# Side-chain requirements of a minibinder against a bacterial methyltransferase domain-containing protein

The target is a bacterial methyltransferase domain-containing protein.

Target sequence: MEIKDWDKTYHGQGHVSKLAPAQFLQDNIALLPKGKALDLAMGEGRNALYLASHGYVVTAIDGSEAAVEKCLQLARERGVLINGVVGDLTCYSIPPEEYDLIINFYYLQRDLIPKIKSGLRPGGMVVFETYTEEQGRYGHPKNPAYLLKTNELLHSFIDYKVIVYRELVLNVKEAGKEKALASIIAQKP

Starting binder sequence: MIDLTEYSIPMQKEIAREMIEEAYESGDKDLLKRVSKDVINFFKSMKDKKLLEEIKNIIEKIKSR

In silico complex, binder last:
Amino acid sequence: MEIKDWDKTYHGQGHVSKLAPAQFLQDNIALLPKGKALDLAMGEGRNALYLASHGYVVTAIDGSEAAVEKCLQLARERGVLINGVVGDLTCYSIPPEEYDLIINFYYLQRDLIPKIKSGLRPGGMVVFETYTEEQGRYGHPKNPAYLLKTNELLHSFIDYKVIVYRELVLNVKEAGKEKALASIIAQKP
Amino acid sequence: MIDLTEYSIPMQKEIAREMIEEAYESGDKDLLKRVSKDVINFFKSMKDKKLLEEIKNIIEKIKSR
């Protein structure tokens, strides 16, 4: 999307282009179990709002008070409910077997992965997408702490039923817009 | 103009730091000025005063080296 399209769209809606739900989530929503959902590092809630509009009971966590407040305002305007939590994910505890769905987009904290696994109910699913180390060839982020190694996401969930897995570079023909991503949907046994 | 809205807040901060660091290490003072302005303008648009001050502090720390 061009900057001009951003400005035009933003004038009409408070949640427009920067609040669009992740494409991987939208494309796969029909595969996901209904029920309680947790959105980790939610930002302004683009994915949390989407899940809530699809009937999920959503808890969403971010470290920014302003981001959480904006999400809750949009939720009220749309007539949906989100349990917004301002919190530091480095010390956040996920209750065991609490959620049918846990999502994680464009954020990597490796010690959250075992917590995600513990927090899912049997038969629950994780949806996880973020950058791989190939991203450093194309731009940011470049810090290895935020970059998945080759097949790391797949191996992290090898004890689950892998429903969808991809590891690829999007937008290869659009210099400066490449995204090297790994994406998984996995079901807890 | 940069747009970091798709990233989590920790990722937005790290990417901003990386962009400023790269511009600083290039030795191109005009580039550093432009990138700093673009980064500051993005975080102003987020309307989070605490986050904006964190970003300004990151930029100032890098420039003071």

All structures and changes in binding described here are computed, and none has been confirmed by measurement.

## 1. E6D and E22Y

The binder's loop residue Glu6 forms a salt bridge with target Lys179 and hydrogen-bonds to Tyr131 and, through its backbone, Arg46. Glu22, in the first helix, pairs with target Lys142. Relative to the running best, here the starting design, E6D with E22Y is predicted to bind worse.

The binder shifts: Asp6 pairs with target Arg46 instead, and Tyr22 reaches the target's N-terminal residues. Losing the lysine salt bridges may explain the decline, although the mutations cannot be judged separately.

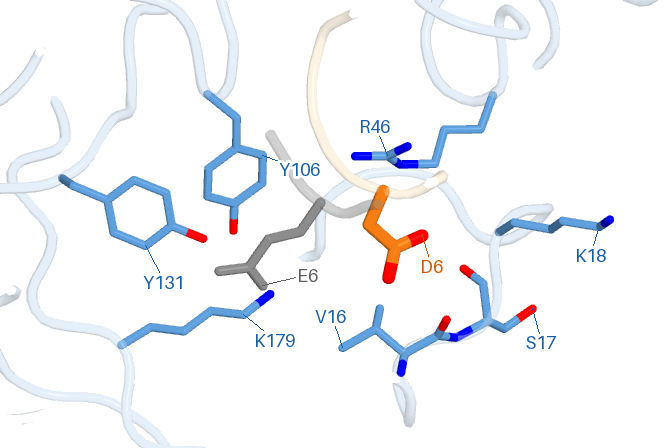
E6D near target Arg46, Tyr131 and Lys179, with the old side chain in gray, the new one in orange and target residues in blue. Dashes in these pictures mark polar contacts in a single prediction; the description keeps to bonds found in a majority of the models.

## 2. M11K

Met11, in the binder's first helix, packs against target Tyr107, Pro141 and Tyr146. Predicted binding after M11K is far worse than that of the running best.

The candidate cannot be placed on the target with confidence. Lysine resembles methionine in length, but its charge is probably costly to bury among these rings.

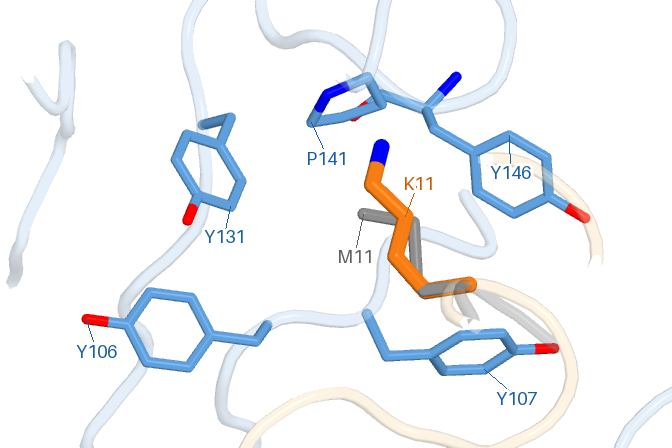
M11K, overlaid on the earlier design's pose, among target Tyr106, Tyr107, Tyr131, Pro141 and Tyr146.

## 3. L32F and K47E

Leu32, in the binder's second helix, has no lasting contact with the target, and the loop residue Lys47 only grazes target Ala66. Next to the running best, the L32F/K47E variant is expected to bind better, and both mutations are carried forward.

Phe32 and Glu47 engage the target no more than their predecessors, so the contacts do not explain the gain.

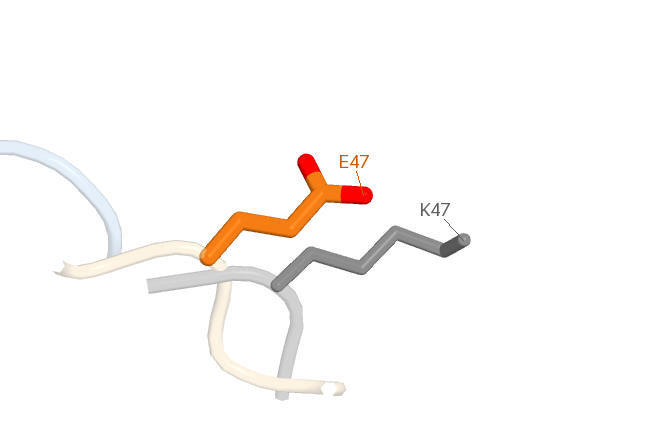
K47E, with no target residue close enough to be drawn.

## 4. D48L

The binder's loop residue Asp48 hydrogen-bonds to target Ser64 and rests against Ala66. Relative to the running best, D48L is predicted to weaken binding.

Leu48 packs against target Glu44, Ala66 and Lys70, but its side chain cannot hydrogen-bond. The binder moves, and its Ser8 loses a backbone-to-backbone hydrogen bond with target Tyr106. The aspartate may therefore help hold the whole binder in register.

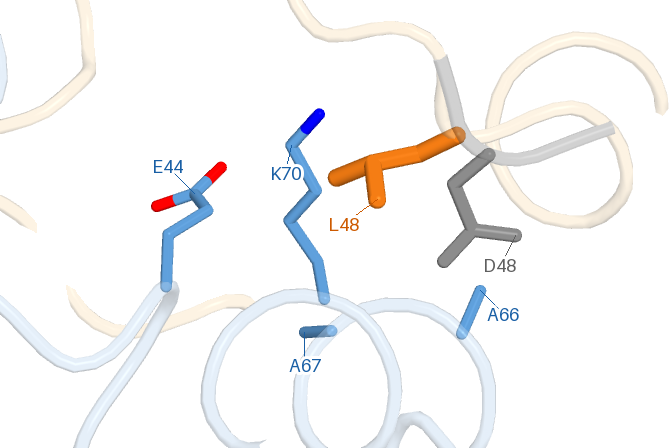
D48L, with the old binder overlaid on the new pose, beside target Glu44, Ala66, Ala67 and Lys70.

## 5. E6L and M19T

Binder Glu6 links to target Arg46 and Lys179, while Met19, in the first helix, lies against target His140. Computed binding after E6L and M19T is far worse than that of the running best.

Leu6 keeps the backbone bond to Arg46 but cannot form the salt bridge. Thr19 hydrogen-bonds to His140 and meets target Ile3 and Trp6. The binder shifts, again breaking the backbone pairing of its Ser8 with target Tyr106. The lost charge is a plausible cause, though M19T may contribute.

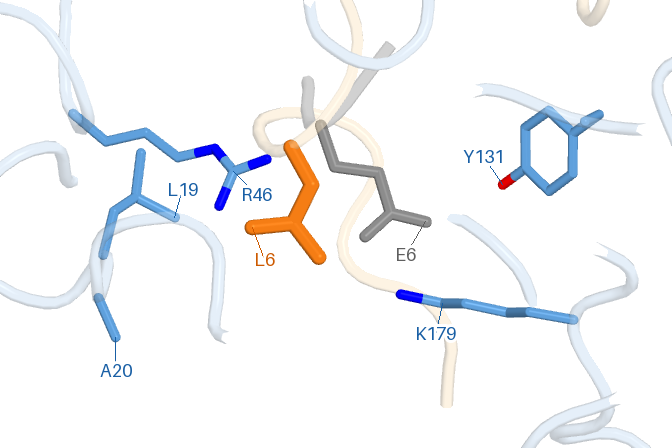
E6L near target Leu19, Arg46, Tyr131 and Lys179.

## 6. S8I, M19I and M46A

Ser8, just before the binder's first helix, hydrogen-bonds to the backbone of target Tyr106 and packs against Tyr107. Binder Met19 contacts target His140, and Met46, in the second helix, brushes Glu44 and Ala66. Next to the running best, the S8I/M19I/M46A variant is predicted to bind far worse.

Ile8 packs against target Ala41, Leu89 and Tyr107 but gives up the bonds to Tyr106. Ile19 still meets His140, and Ala46 remains peripheral. The bulky, nonpolar replacement at position 8 is the likeliest cause, though it is not tested alone.

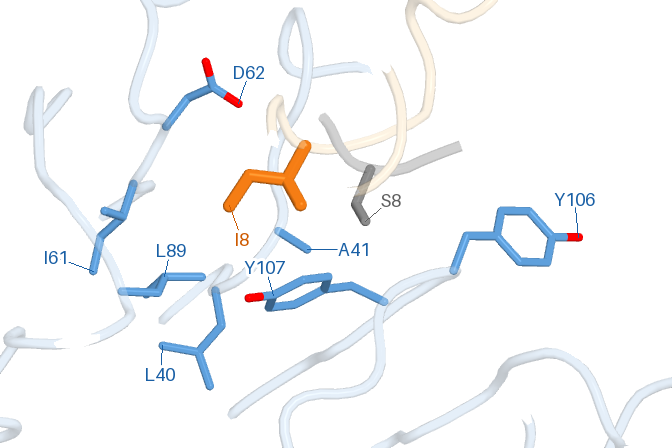
S8I among target Ala41, Asp62, Leu89, Tyr106 and Tyr107.

## 7. E22D

In the running best, binder Glu22 hydrogen-bonds to target His140 as well as pairing with Lys142. Relative to that design, E22D binds worse in the predictions.

Asp22 keeps the salt bridge but loses the histidine. Charge alone seems insufficient, and the extra methylene of glutamate probably lets it reach both partners.

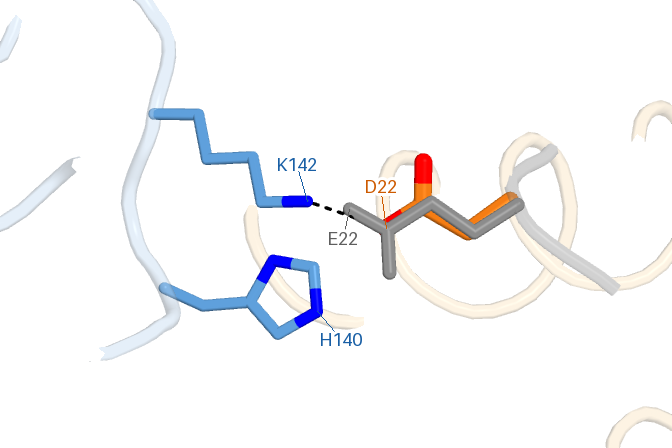
E22D beside target His140 and Lys142.

## 8. I15V

Ile15, in the binder's first helix, packs against target His140 and Pro141. Predicted binding after I15V is better than that of the running best, and the mutation is retained.

Val15 keeps the same partners, while binder Tyr7 gains contact with target His140 and binder Ile9 with target Gly43. Removing a methyl group may let the helix settle more comfortably against this target loop.

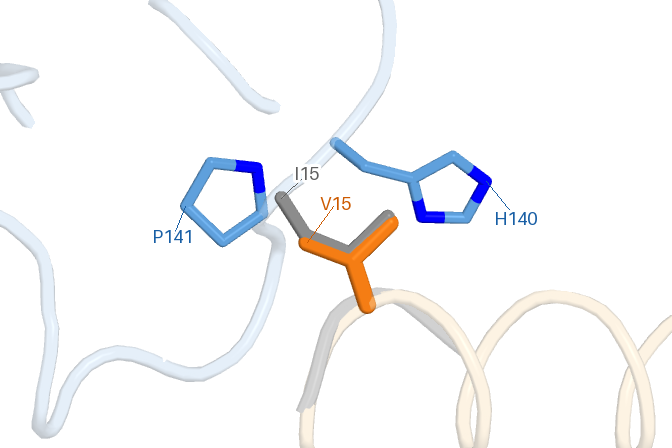
I15V against target His140 and Pro141.

## 9. E6G

Binder Glu6 now hydrogen-bonds to target Tyr131 and keeps its salt bridge with Lys179. Next to the running best, the E6G variant is expected to bind worse.

Gly6 only skims target Arg46 and Tyr106. This single mutation suggests that the glutamate side chain matters, consistent with the aspartate and leucine candidates, which also lose Lys179. Glycine may additionally loosen the loop.

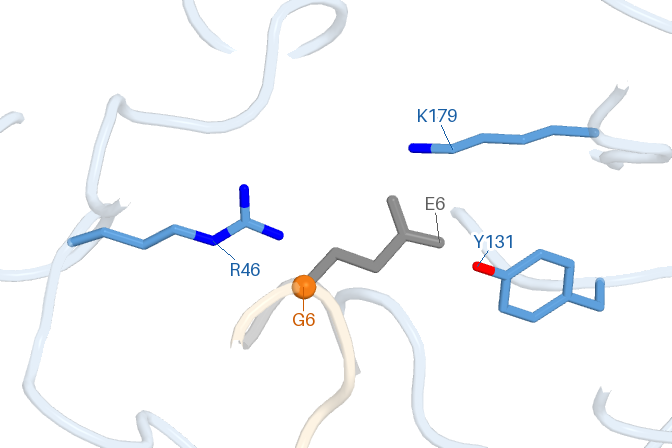
E6G near target Arg46, Tyr131 and Lys179.

## 10. E18R and F42Y

Glu18, in the binder's first helix, hydrogen-bonds to target His140 and the backbone of Lys142 and Asn143, and packs against Pro141. Binder Phe42, in the second helix, makes no persistent target contact. Relative to the running best, E18R with F42Y is predicted to bind far worse.

The binder is displaced, leaving Arg18 in faint contact with His140 and Tyr42 still off the interface. Backbone NH groups suit a carboxylate, so a positively charged donor is probably mismatched here, although F42Y could also affect the fold.

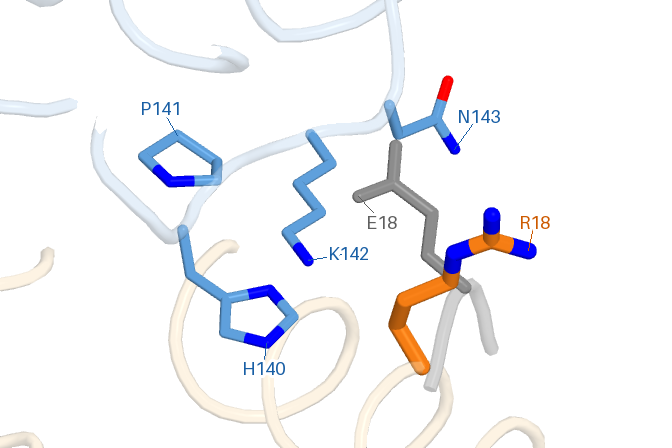
E18R beside target His140, Pro141, Lys142 and Asn143.

## 11. T5S

Thr5, in the binder's N-terminal loop, lightly touches target Lys18. Modelled binding after T5S is about on par with that of the running best, which is left unchanged.

Ser5 is similarly marginal, brushing target Leu19. The threonine methyl group appears to contribute little.

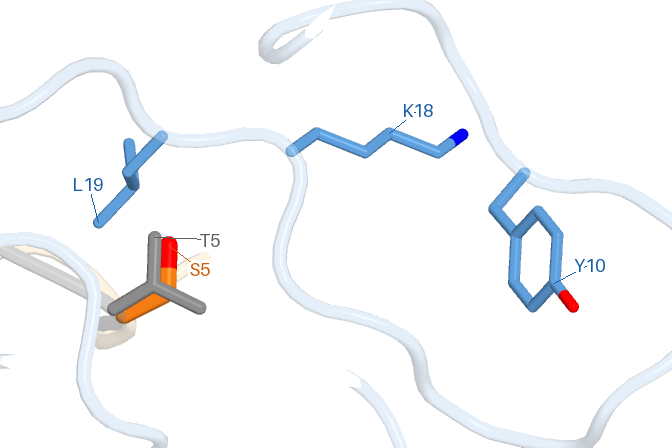
T5S near target Tyr10, Lys18 and Leu19.

## 12. E6Y and E18Y

Binder Glu6 engages target Tyr131 and Lys179, and binder Glu18 the target loop from His140 to Asn143. Next to the running best, the E6Y/E18Y variant is computed to bind far worse.

In a shifted pose, Tyr6 hydrogen-bonds to target Tyr106, while Tyr18 lies on the loop without hydrogen-bonding. Aromatic packing apparently cannot replace the pair of carboxylates, though the share of each is unresolved.

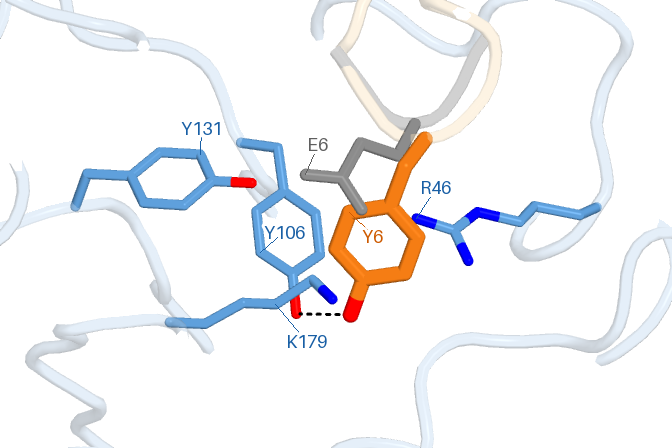
E6Y near target Arg46, Tyr106, Tyr131 and Lys179.

## 13. T5V and Y7W

Binder Thr5 grazes target Lys18. Tyr7, in the same binder loop, packs against target Tyr131 and His140 and hydrogen-bonds to the histidine's backbone. Relative to the running best, T5V with Y7W is predicted to weaken binding greatly.

Val5 rests on target Leu19, and Trp7 hydrogen-bonds to Tyr131 and reaches Pro141. Backbone bonds from binder Ser8 to target Tyr106 and from binder Met46 to target Lys70 disappear. The larger indole may crowd the loop, but an effect of Val5 cannot be excluded.

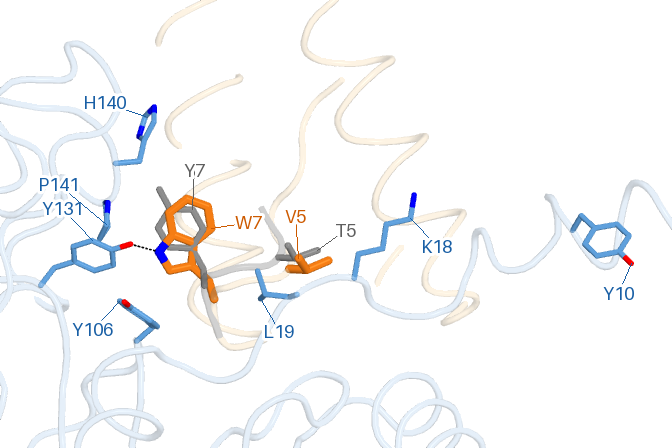
Y7W and T5V among target Lys18, Leu19, Tyr106, Tyr131, His140 and Pro141.

## 14. E18Q and D48L

Binder Glu18 bonds to target His140, Lys142 and Asn143, and binder Asp48 to target Ser64. Expected binding after E18Q and D48L is far worse than that of the running best.

Gln18 keeps only the hydrogen bond to the Lys142 backbone, and Leu48 again trades Ser64 for packing. The binder shifts and loses the backbone pairing at its Ser8. D48L alone costs less in an earlier background, suggesting that neutralizing Glu18 adds to the penalty.

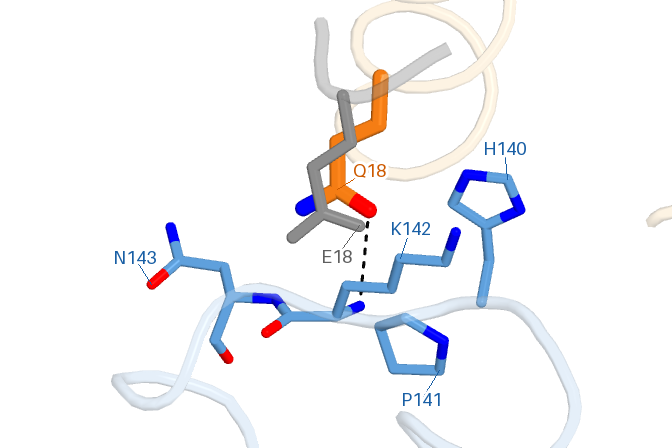
E18Q beside target His140, Pro141, Lys142 and Asn143.

## 15. T5S, Y7L and K37R

Binder Thr5 sits at the edge of target Lys18, and binder Tyr7 contacts target Tyr131 and His140. Lys37, in the binder's second helix, has no stable target partner. Next to the running best, the T5S/Y7L/K37R variant is predicted to bind better, and all three mutations are kept.

Ser5 packs against Lys18, Leu7 lies against target Tyr106 and Tyr131, and Arg37 stays off the interface. Target His140 gains contacts with binder Glu18 and Glu22. Since T5S alone changes little, a better fit of the smaller leucine is plausible, but Y7L is not isolated.

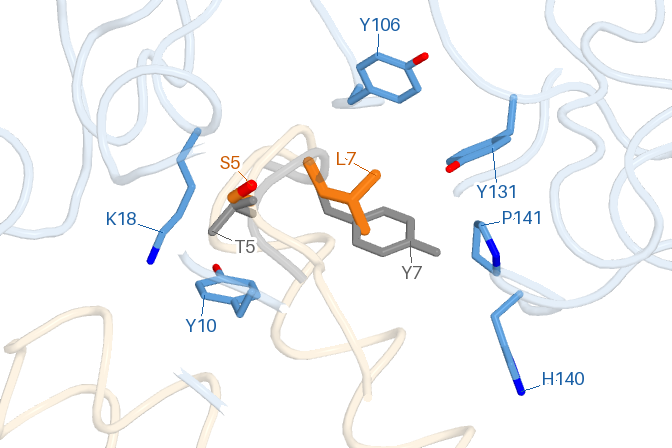
Y7L and T5S among target Tyr10, Lys18, Tyr106, Tyr131, His140 and Pro141.

## What the predictions favor

The best design overall carries T5S, Y7L, I15V, L32F, K37R and K47E. It is predicted to bind far better than the starting design, with a confidently modelled interface.

Final binder sequence: MIDLSELSIPMQKEVAREMIEEAYESGDKDLFKRVSRDVINFFKSMEDKKLLEEIKNIIEKIKSR

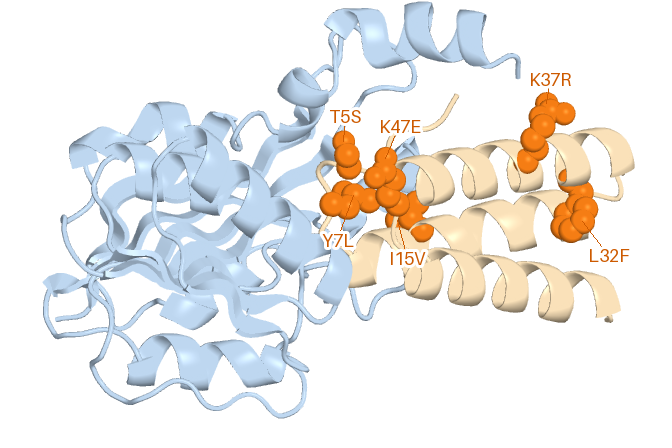
The final complex, with the target in pale blue, the binder in pale orange and side chains that differ from the start as orange spheres.

The predictions favor a nonpolar core on the binder: methionine at position 11 among the target's tyrosines and Pro141, valine at 15 against His140 and Pro141 and, less certainly, leucine at 7. Beside it, a small polar residue at 8 appears to suit the backbone of target Tyr106.

Around this core, the models prefer acidic binder residues with suitable reach: Glu6 for target Lys179, Glu18 for the loop from His140 to Asn143, Glu22 for His140 and Lys142, and Asp48 for Ser64. Binder position 5 tolerates serine or threonine.

The changes to avoid, on these predictions, are a positive charge at 11, shortening Glu22, and exchanging the interface carboxylates for neutral or basic groups. Added bulk at 7 or 8 also looks unfavorable, although that evidence, like the evidence for Glu18, comes only from combined mutations.